The surface covered in this case belongs to the bacterial ferric uptake regulation protein. It is mostly helical, with acidic side chains lying among aromatic and aliphatic ones, and it takes in a glycine-rich loop. The binder is a nanobody of 121 residues that meets this surface with its three variable loops, CDR1 to CDR3, and part of its framework.

Target sequence: MRTDRWFSDVEEYVKNAGHFRIHDILLLMNQGGLSISRASVYRAIDKLLKSGKIVQVSNGKERYFEYVQEKIHYHFRCKKCGKLLEFFFENIEKAIKESSRKLKIILTDQKLVLEGYCSRCSRVRK

Starting nanobody: QVQLVESGGGLVQAGGSLRLSCAASGFTFSVGLMHWYRQAPGKEREWVAAIFGGPSRTHYADSVKGRFTISRDNAKNTVYLQMNSLKPEDTAVYYCNVLYLSGGKPLSNYWGQGTQVTVSS

The two are predicted to dock like this:
């Protein structure tokens, strides 16, 4: 399987670009000794779209893209040592979205904190 | 305002090493595509190296491949150019450059003031 030479460079850039156009990538990555073809940019963008890592946004006249930020992270806190872990389960997110849709409510904030004992602190005396 | 300040230049014997630094401020450092350029007396400015945000992706001019290493420290908002096996032909003023996009605005392009590197034979 061949990997596009420029894919990682394009992905790394767009992760932090906010809203961007393909022209912006072409301009940026053709400065100095950098040289990326239009075809390479389109292949990278197509790959990122197919994998769901970027989405197209519309502002009417121009087509913009944006990188999909990490999904909402949930927290675990150890009650003994205070260790804080972040986690994500796609099934939980799907259930929250489906339930809010069925109830016809608009969620403006989601906070889920699980509490218990981390692996180290779960070795409590017996 | 964006500010780029180069340092670390100086006089060094051929075969020696030198590390340049470029301290950056006034923009979100991680979005910057950072470049080093150089300009020898009487010559056109020449591209040397580029580094993307994190994780680092690096590119080099053929004339410096294997001898120079560009790197960045995002905690210090600083880009480095480690120059090894220096040659008299590397004598130049070295410039730091940043390119970035700022949501819907034209491409931003800023330059530092430069730092002199002199390699004696």
């Amino acid at each position: 399987m061949r990997t596009d030479r420029w894919f990682s460079d394009v992905e790394e850039y767009v992760k932090n670009a906010g809203h961007f156009r393909i022209h912006d990538i072409l301009l940026l990555m053709n400065q100095g000794g950098l040289s990326i073809s239009r075809a390479s940019v389109y292949r990278a963008i197509d790959k990122l779209l197919k994998s769901g890592k970027i989405v197209q946004v519309s502002n009417g006249k121009e087509r913009y893209f944006e990188y999909v930020q990490e999904k909402i992270h949930y927290h675990f806190r150890c009650k003994k040592c205070g260790k804080l872990l972040e986690f994500f389960f796609e099934n939980i997110e799907k259930a929250i979205k489906e339930s809010s849709r069925k109830l016809k409510i608009i969620l403006t904030d989601q906070k889920l904190v699980l509490e218990g004992y981390c692996s180290r602190c779960s070795r409590v005396r017996k | 305002q964006v500010q780029l300040v180069e340092s670390g230049g100086g006089l060094v014997q051929a075969g020696g090493s030198l590390r340049l630094s470029c301290a950056a401020s006034g923009f979100t450092f991680s979005v910057g595509l950072m470049h080093w350029y150089r300009q020898a007396p009487g010559k056109e400015r020449e591209w040397v190296a580029a580094i993307f945000g994190g994780p680092s992706r690096t590119h080099y001019a053929d004339s410096v491949k294997g001898r120079f290493t560009i790197s960045r420290d995002n905690a210090k908002n600083t880009v480095y150019l480690q120059m090894n096996s220096l040659k008299p032909e590397d004598t130049a003023v070295y410039y730091c450059n940043v390119l970035y996009l700022s949501g819907g605005k034209p491409l931003s392009n800023y330059w530092g003031q430069g730092t002199q590197v002199t390699v004696s034979s």

All structures and binding outcomes here are computed predictions, untested by experiment. Residues are numbered sequentially along each chain, without an antibody numbering scheme, and belong to the binder unless assigned to the target. Each step makes one or more swaps in the reference, the best design up to that point, and is judged against it.

The predicted effect of F52R on binding is strongly negative. In the reference, the ring of F52 in CDR2 rests against target D9, M29 and L34. The arginine variant cannot be placed reliably, so its contacts are unknown. A likely reason for the loss is the cost of holding a charge beside methionine and leucine, even with an aspartate nearby.

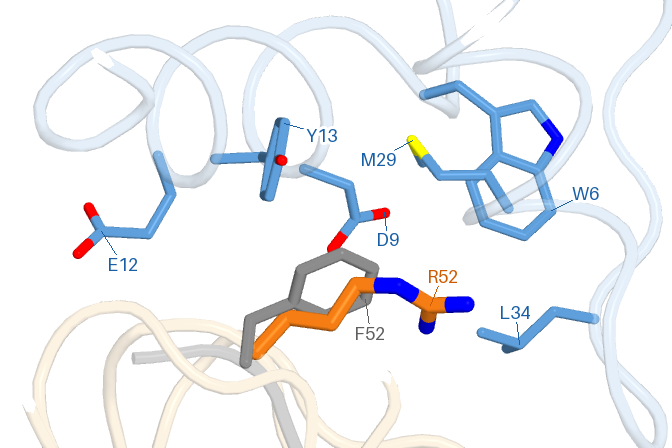
F52R, laid onto the reference pose, with the old side chain in gray, the new one in orange and target residues including D9, M29 and L34 in blue. Throughout, dashed lines are the polar contacts of just the one model drawn; the text follows the consensus of the predictions, so the two can differ.

F52L is roughly binding-neutral in the prediction. Leucine still reaches target D9 but gives up target M29 and L34, while L33 parts from target L34 and L101 from target Y13. That these losses cost so little suggests that nonpolar character matters more here than the full reach of the ring. The reference keeps F52.

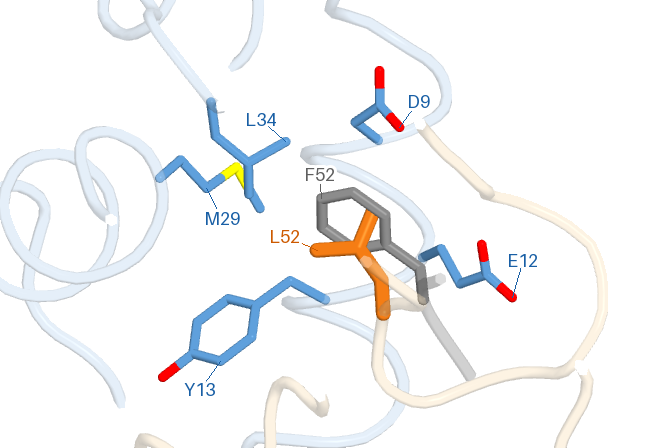
F52L beside target D9, Y13, M29 and L34.

Should the binder carry L101Y, its affinity is expected to fall. L101 in CDR3 lies against target Y13 and D24, and its backbone forms a hydrogen bond to that tyrosine. The new ring meets target A17 instead, perhaps because it fits poorly in the leucine's place. Added hydrogen bonds from N97 and N109 to target Q31 do not compensate.

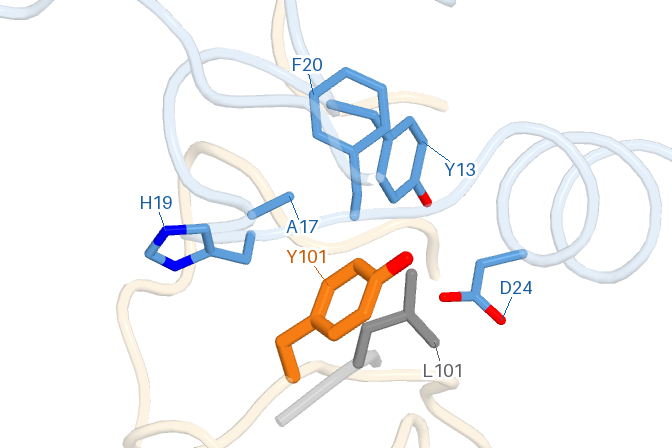
L101Y with target Y13, A17 and D24.

P55G has the status of an improvement over the reference in predicted affinity. Proline in CDR2 simply leans on target E12, whereas glycine makes a backbone hydrogen bond to it. S56 also gains a hydrogen bond to this glutamate, and F52 and R57 close against it. Glycine offers the amide hydrogen and flexibility that proline lacks, which probably lets the loop wrap around the carboxylate. The swap is carried forward.

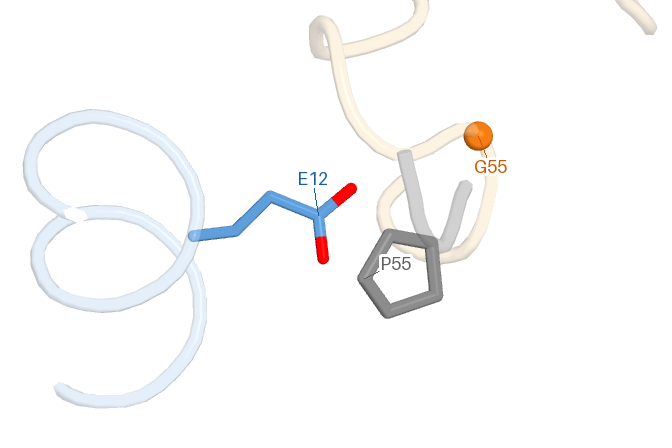
P55G next to target E12.

Applied to the new reference, S30G/F52I/G53R/S56I strongly disfavors modelled binding. R53 settles against target N16, but I52 only grazes the patch that phenylalanine covered, and G30 in CDR1 loses a faint contact with target N16. The hydrogen bonds from positions 55 and 56 to target E12 disappear. A loosened CDR2 is a plausible cause, though no single swap can be blamed.

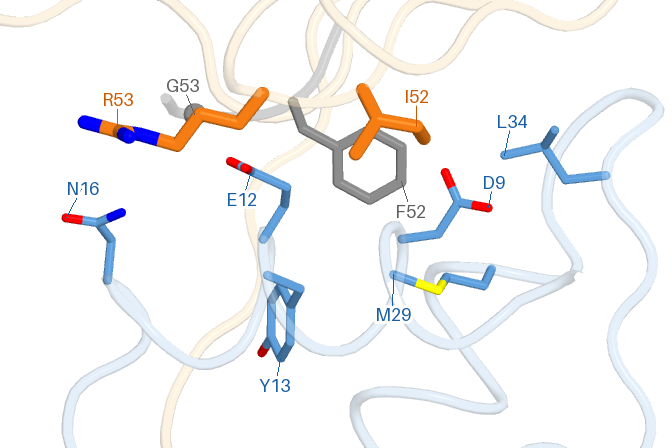
F52I and G53R among target D9, E12, N16 and L34.

The computed effect of L33F/H35Y/G55N/L101I on binding is sharply negative. In the reference, L33 touches target L28, H35 touches target L34, G55 bonds to target E12, and L101 meets target Y13 and D24. With all three loops altered, no dependable arrangement of the complex emerges, and contacts cannot show which swap does the harm.

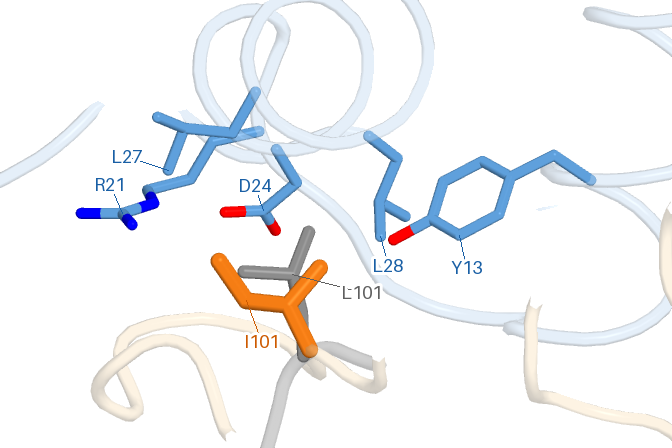
L101I with target Y13, D24 and L28.

R57F is a predicted loss for binding. R57 in CDR2 lies along target S8, D9 and E12 and forms a salt bridge with the aspartate. Phenylalanine still touches target D9 but cannot pair with its charge, and framework Y37 loses its hydrogen bond to the backbone of target G32. This acidic stretch of helix appears to prefer a cation to a neutral ring.

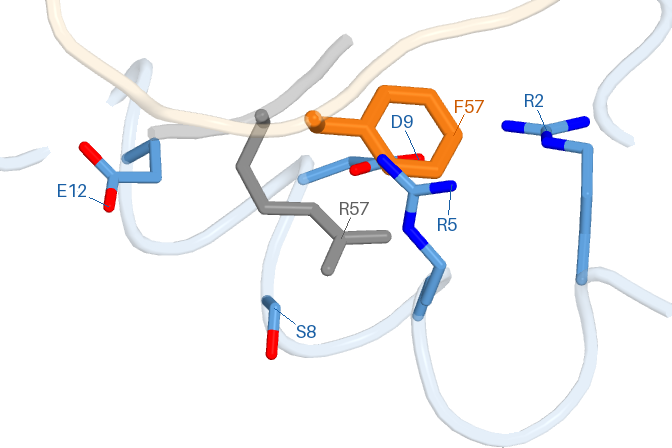
R57F facing target S8, D9 and E12.

If the binder carries L33Q, its modelled affinity falls. Glutamine at this CDR1 position keeps the leucine's contact with target L28 and adds a hydrogen bond to that residue's backbone, while F52 loses touch with target Y13. An amide must shed water to enter an interface, and the new bond may not repay that cost.

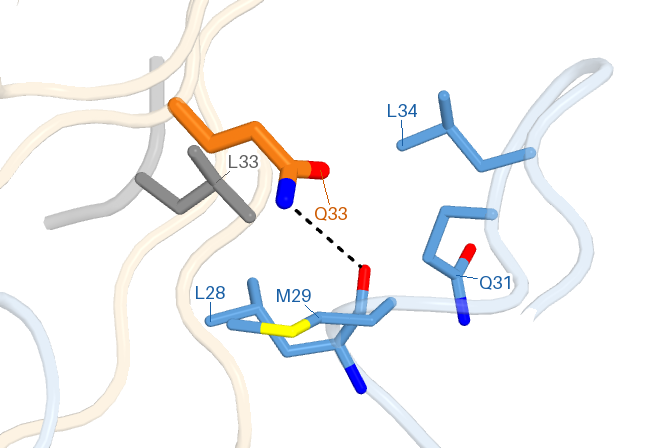
L33Q near target L28, Q31 and L34.

The status of G55I is one of greatly diminished predicted affinity. Isoleucine presses against target E12, but the backbone hydrogen bond is gone, as is a bond from S56 to the same glutamate. Unlike proline, isoleucine has an amide hydrogen, so the advantage of glycine probably depends on its small size or the backbone shapes it allows.

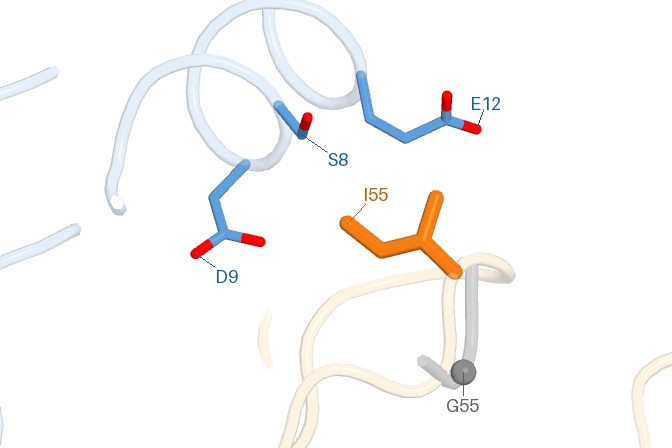
G55I with target S8, D9 and E12, the reference binder laid onto the variant's pose.

Applied to the reference, F52Y is predicted to disfavor binding. Tyrosine retains the contacts with target D9, E12, Y13 and M29 and gains a hydrogen bond to the aspartate, but loses target L34. Leucine loses that contact too, in the starting design, without a clear penalty. The likelier difficulty is therefore a polar hydroxyl in a partly hydrophobic site.

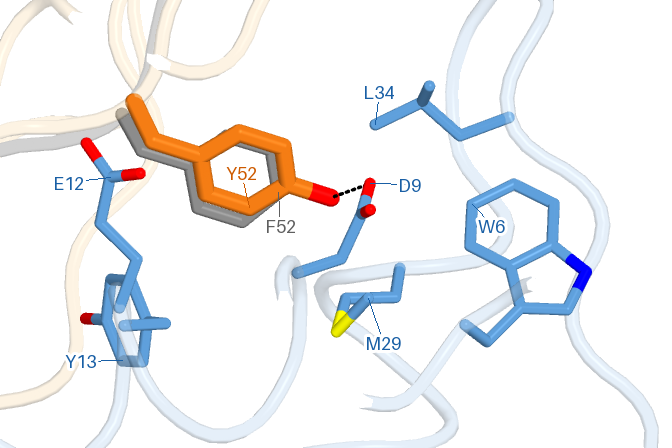
F52Y among target D9, Y13, M29 and L34.

The modelled effect of L107V on binding is about neutral. L107 in CDR3 sits against target L28, whereas the shorter valine only brushes target D24 and L27. Meanwhile L99 takes up contact with target L28 and L101 reaches target F20, which may balance the change. The reference retains leucine.

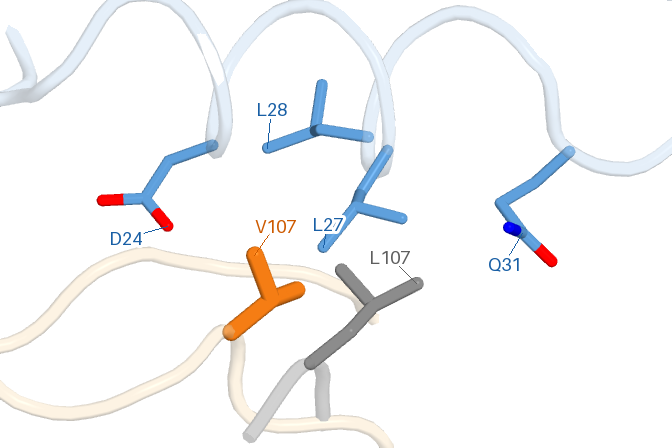
L107V beside target D24, L27 and L28.

H35L/F52I/R57H/Y100S is a large loss for computed binding. The swaps replace the histidine on target L34, the central phenylalanine, the arginine paired with target D9 and a CDR3 tyrosine that skims target L28. The variant's position on the target is too uncertain to read. Losing R57 may contribute, as R57F suggests, but its share cannot be separated.

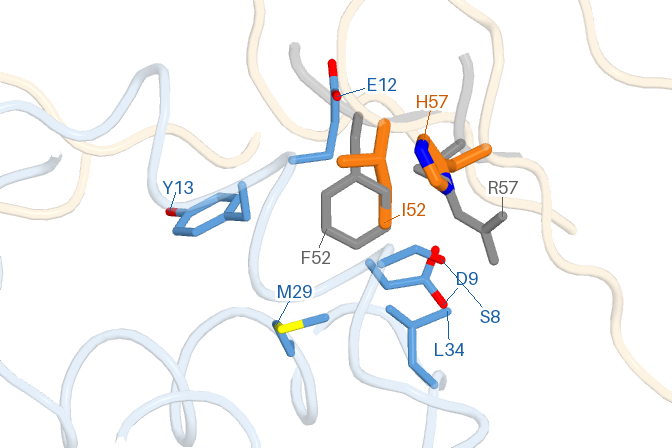
F52I and R57H with target D9, E12, M29 and L34.

Should the binder carry V31T/G54H/S56K/L107F, its predicted affinity will drop. T31 draws closer to target N16, H54 keeps a backbone bond to target E12, and F107 meets target L27 and Q31. However, K56 makes no lasting contact where serine bonded to target E12, and G55 loses its bond as well. The added packing seems not to make up for the thinner network around the glutamate.

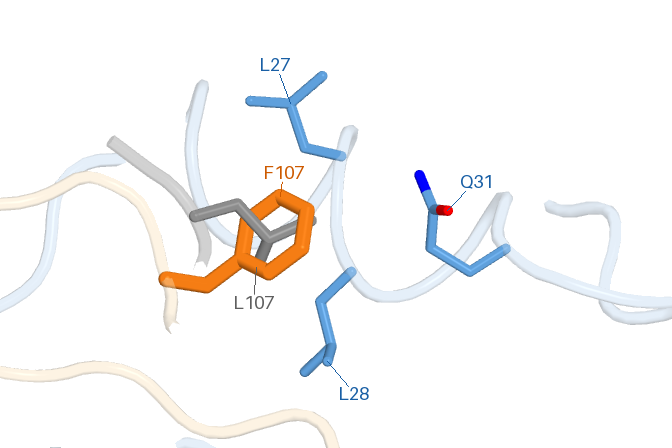
L107F near target L27, L28 and Q31.

For V31I/G53P/L101R/G103S, predicted affinity stands improved over the reference. I31 in CDR1 reaches target A17, and P53 fits against target Y13 and N16 where glycine made only slight contact. R101 trades the leucine's packing for a salt bridge with target D24, although it lies against the like-charged target R21. S103, like the glycine before it, has no stable partner. Y37 shifts its hydrogen bond from target G32 to target Q31. Both packing and charge pairing may help, and all four swaps enter the reference together.

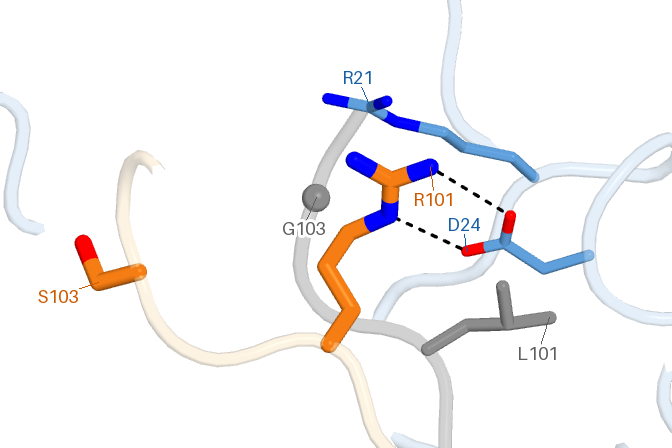
L101R and G103S with target R21 and D24, the reference binder laid onto the variant's pose.

Applied to this reference, I31V/A50G/G55Q/R101K heavily disfavors predicted binding. V31 touches target N16 in place of target A17, G50 in CDR2 gives up alanine's contact with target L34, and Q55 lacks the backbone bond to target E12. K101 stays near target R21 but no longer forms the salt bridge with target D24. L33, F52 and P53 all withdraw from target Y13, so the damage is too widespread to assign to one swap.

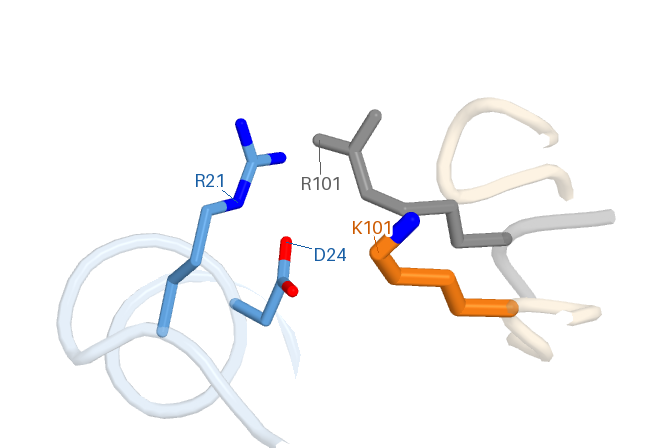
R101K beside target R21 and D24.

The expected effect of I31R on binding is positive. Arginine lies against target A17 just as isoleucine does, so the contacts do not explain the gain. Longer-range attraction to the acidic surface is one possibility. The swap joins the reference.

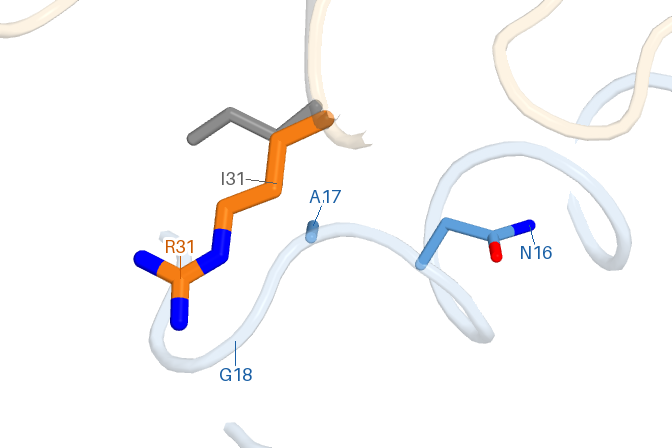
I31R with target N16, A17 and G18.

N109S is essentially binding-neutral as modelled. The shorter serine in CDR3 loses the asparagine's hydrogen bond to target Q31, and L99 also parts from that glutamine. The bond appears dispensable, perhaps because H35, Y37 and N97 also engage target Q31 in the reference. N109 stays.

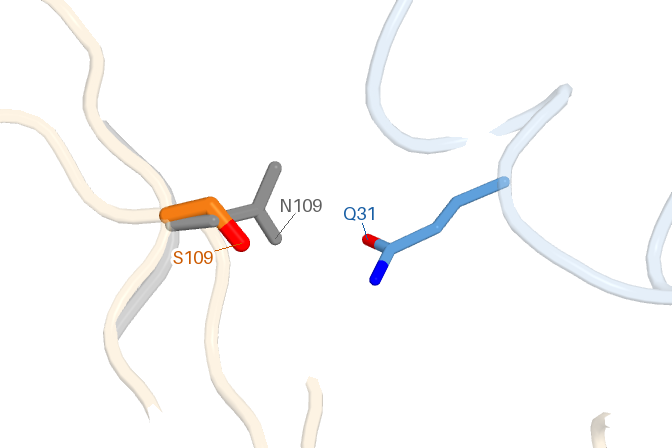
N109S next to target Q31.

The best design overall carries V31R/G53P/P55G/L101R/G103S relative to the start. It is predicted to bind far better than the starting nanobody, and its interface is modelled with confidence.

Final nanobody: QVQLVESGGGLVQAGGSLRLSCAASGFTFSRGLMHWYRQAPGKEREWVAAIFPGGSRTHYADSVKGRFTISRDNAKNTVYLQMNSLKPEDTAVYYCNVLYRSSGKPLSNYWGQGTQVTVSS

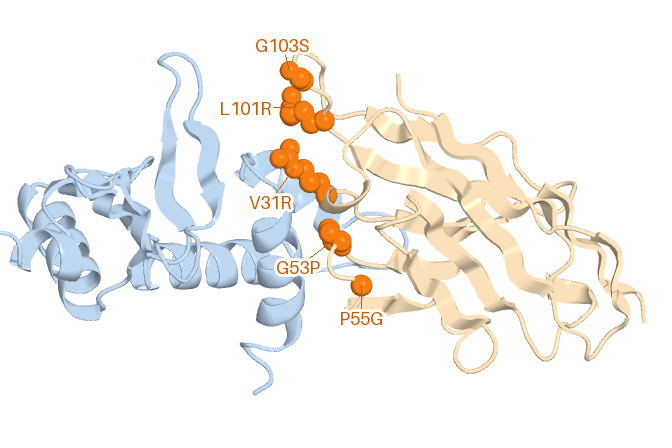
The whole final complex, with the target in pale blue, the binder in pale orange and the side chains that differ from the start as orange spheres.

The predictions favor, above all, a CDR2 fitted to the target's acidic helix. The backbone from G54 to R57 and the serine at 56 gather around target E12, with glycine at 55 preferred to proline or isoleucine, while R57 pairs with target D9. Position 52 calls for a nonpolar side chain, with phenylalanine and leucine performing about equally where compared. Leucine is favored over glutamine at 33. H35, A50 and H59 adjoin target L34 and framework W47 covers target G32 and G33, although none of these is tested alone.

Elsewhere, the predictions favor arginine over isoleucine at 31. They support proline at 53, against target Y13, and arginine at 101, opposite target D24, only as members of a group of swaps. Positions 107 and 109 tolerate smaller side chains. The changes to avoid are bulk at 55, arginine or tyrosine at 52, tyrosine at 101, and those that break the salt bridge at 57 or the hydrogen bonds around target E12. Near the target's hydrophobic residues, trading a nonpolar side chain for a polar one can lower predicted affinity even when it adds a hydrogen bond.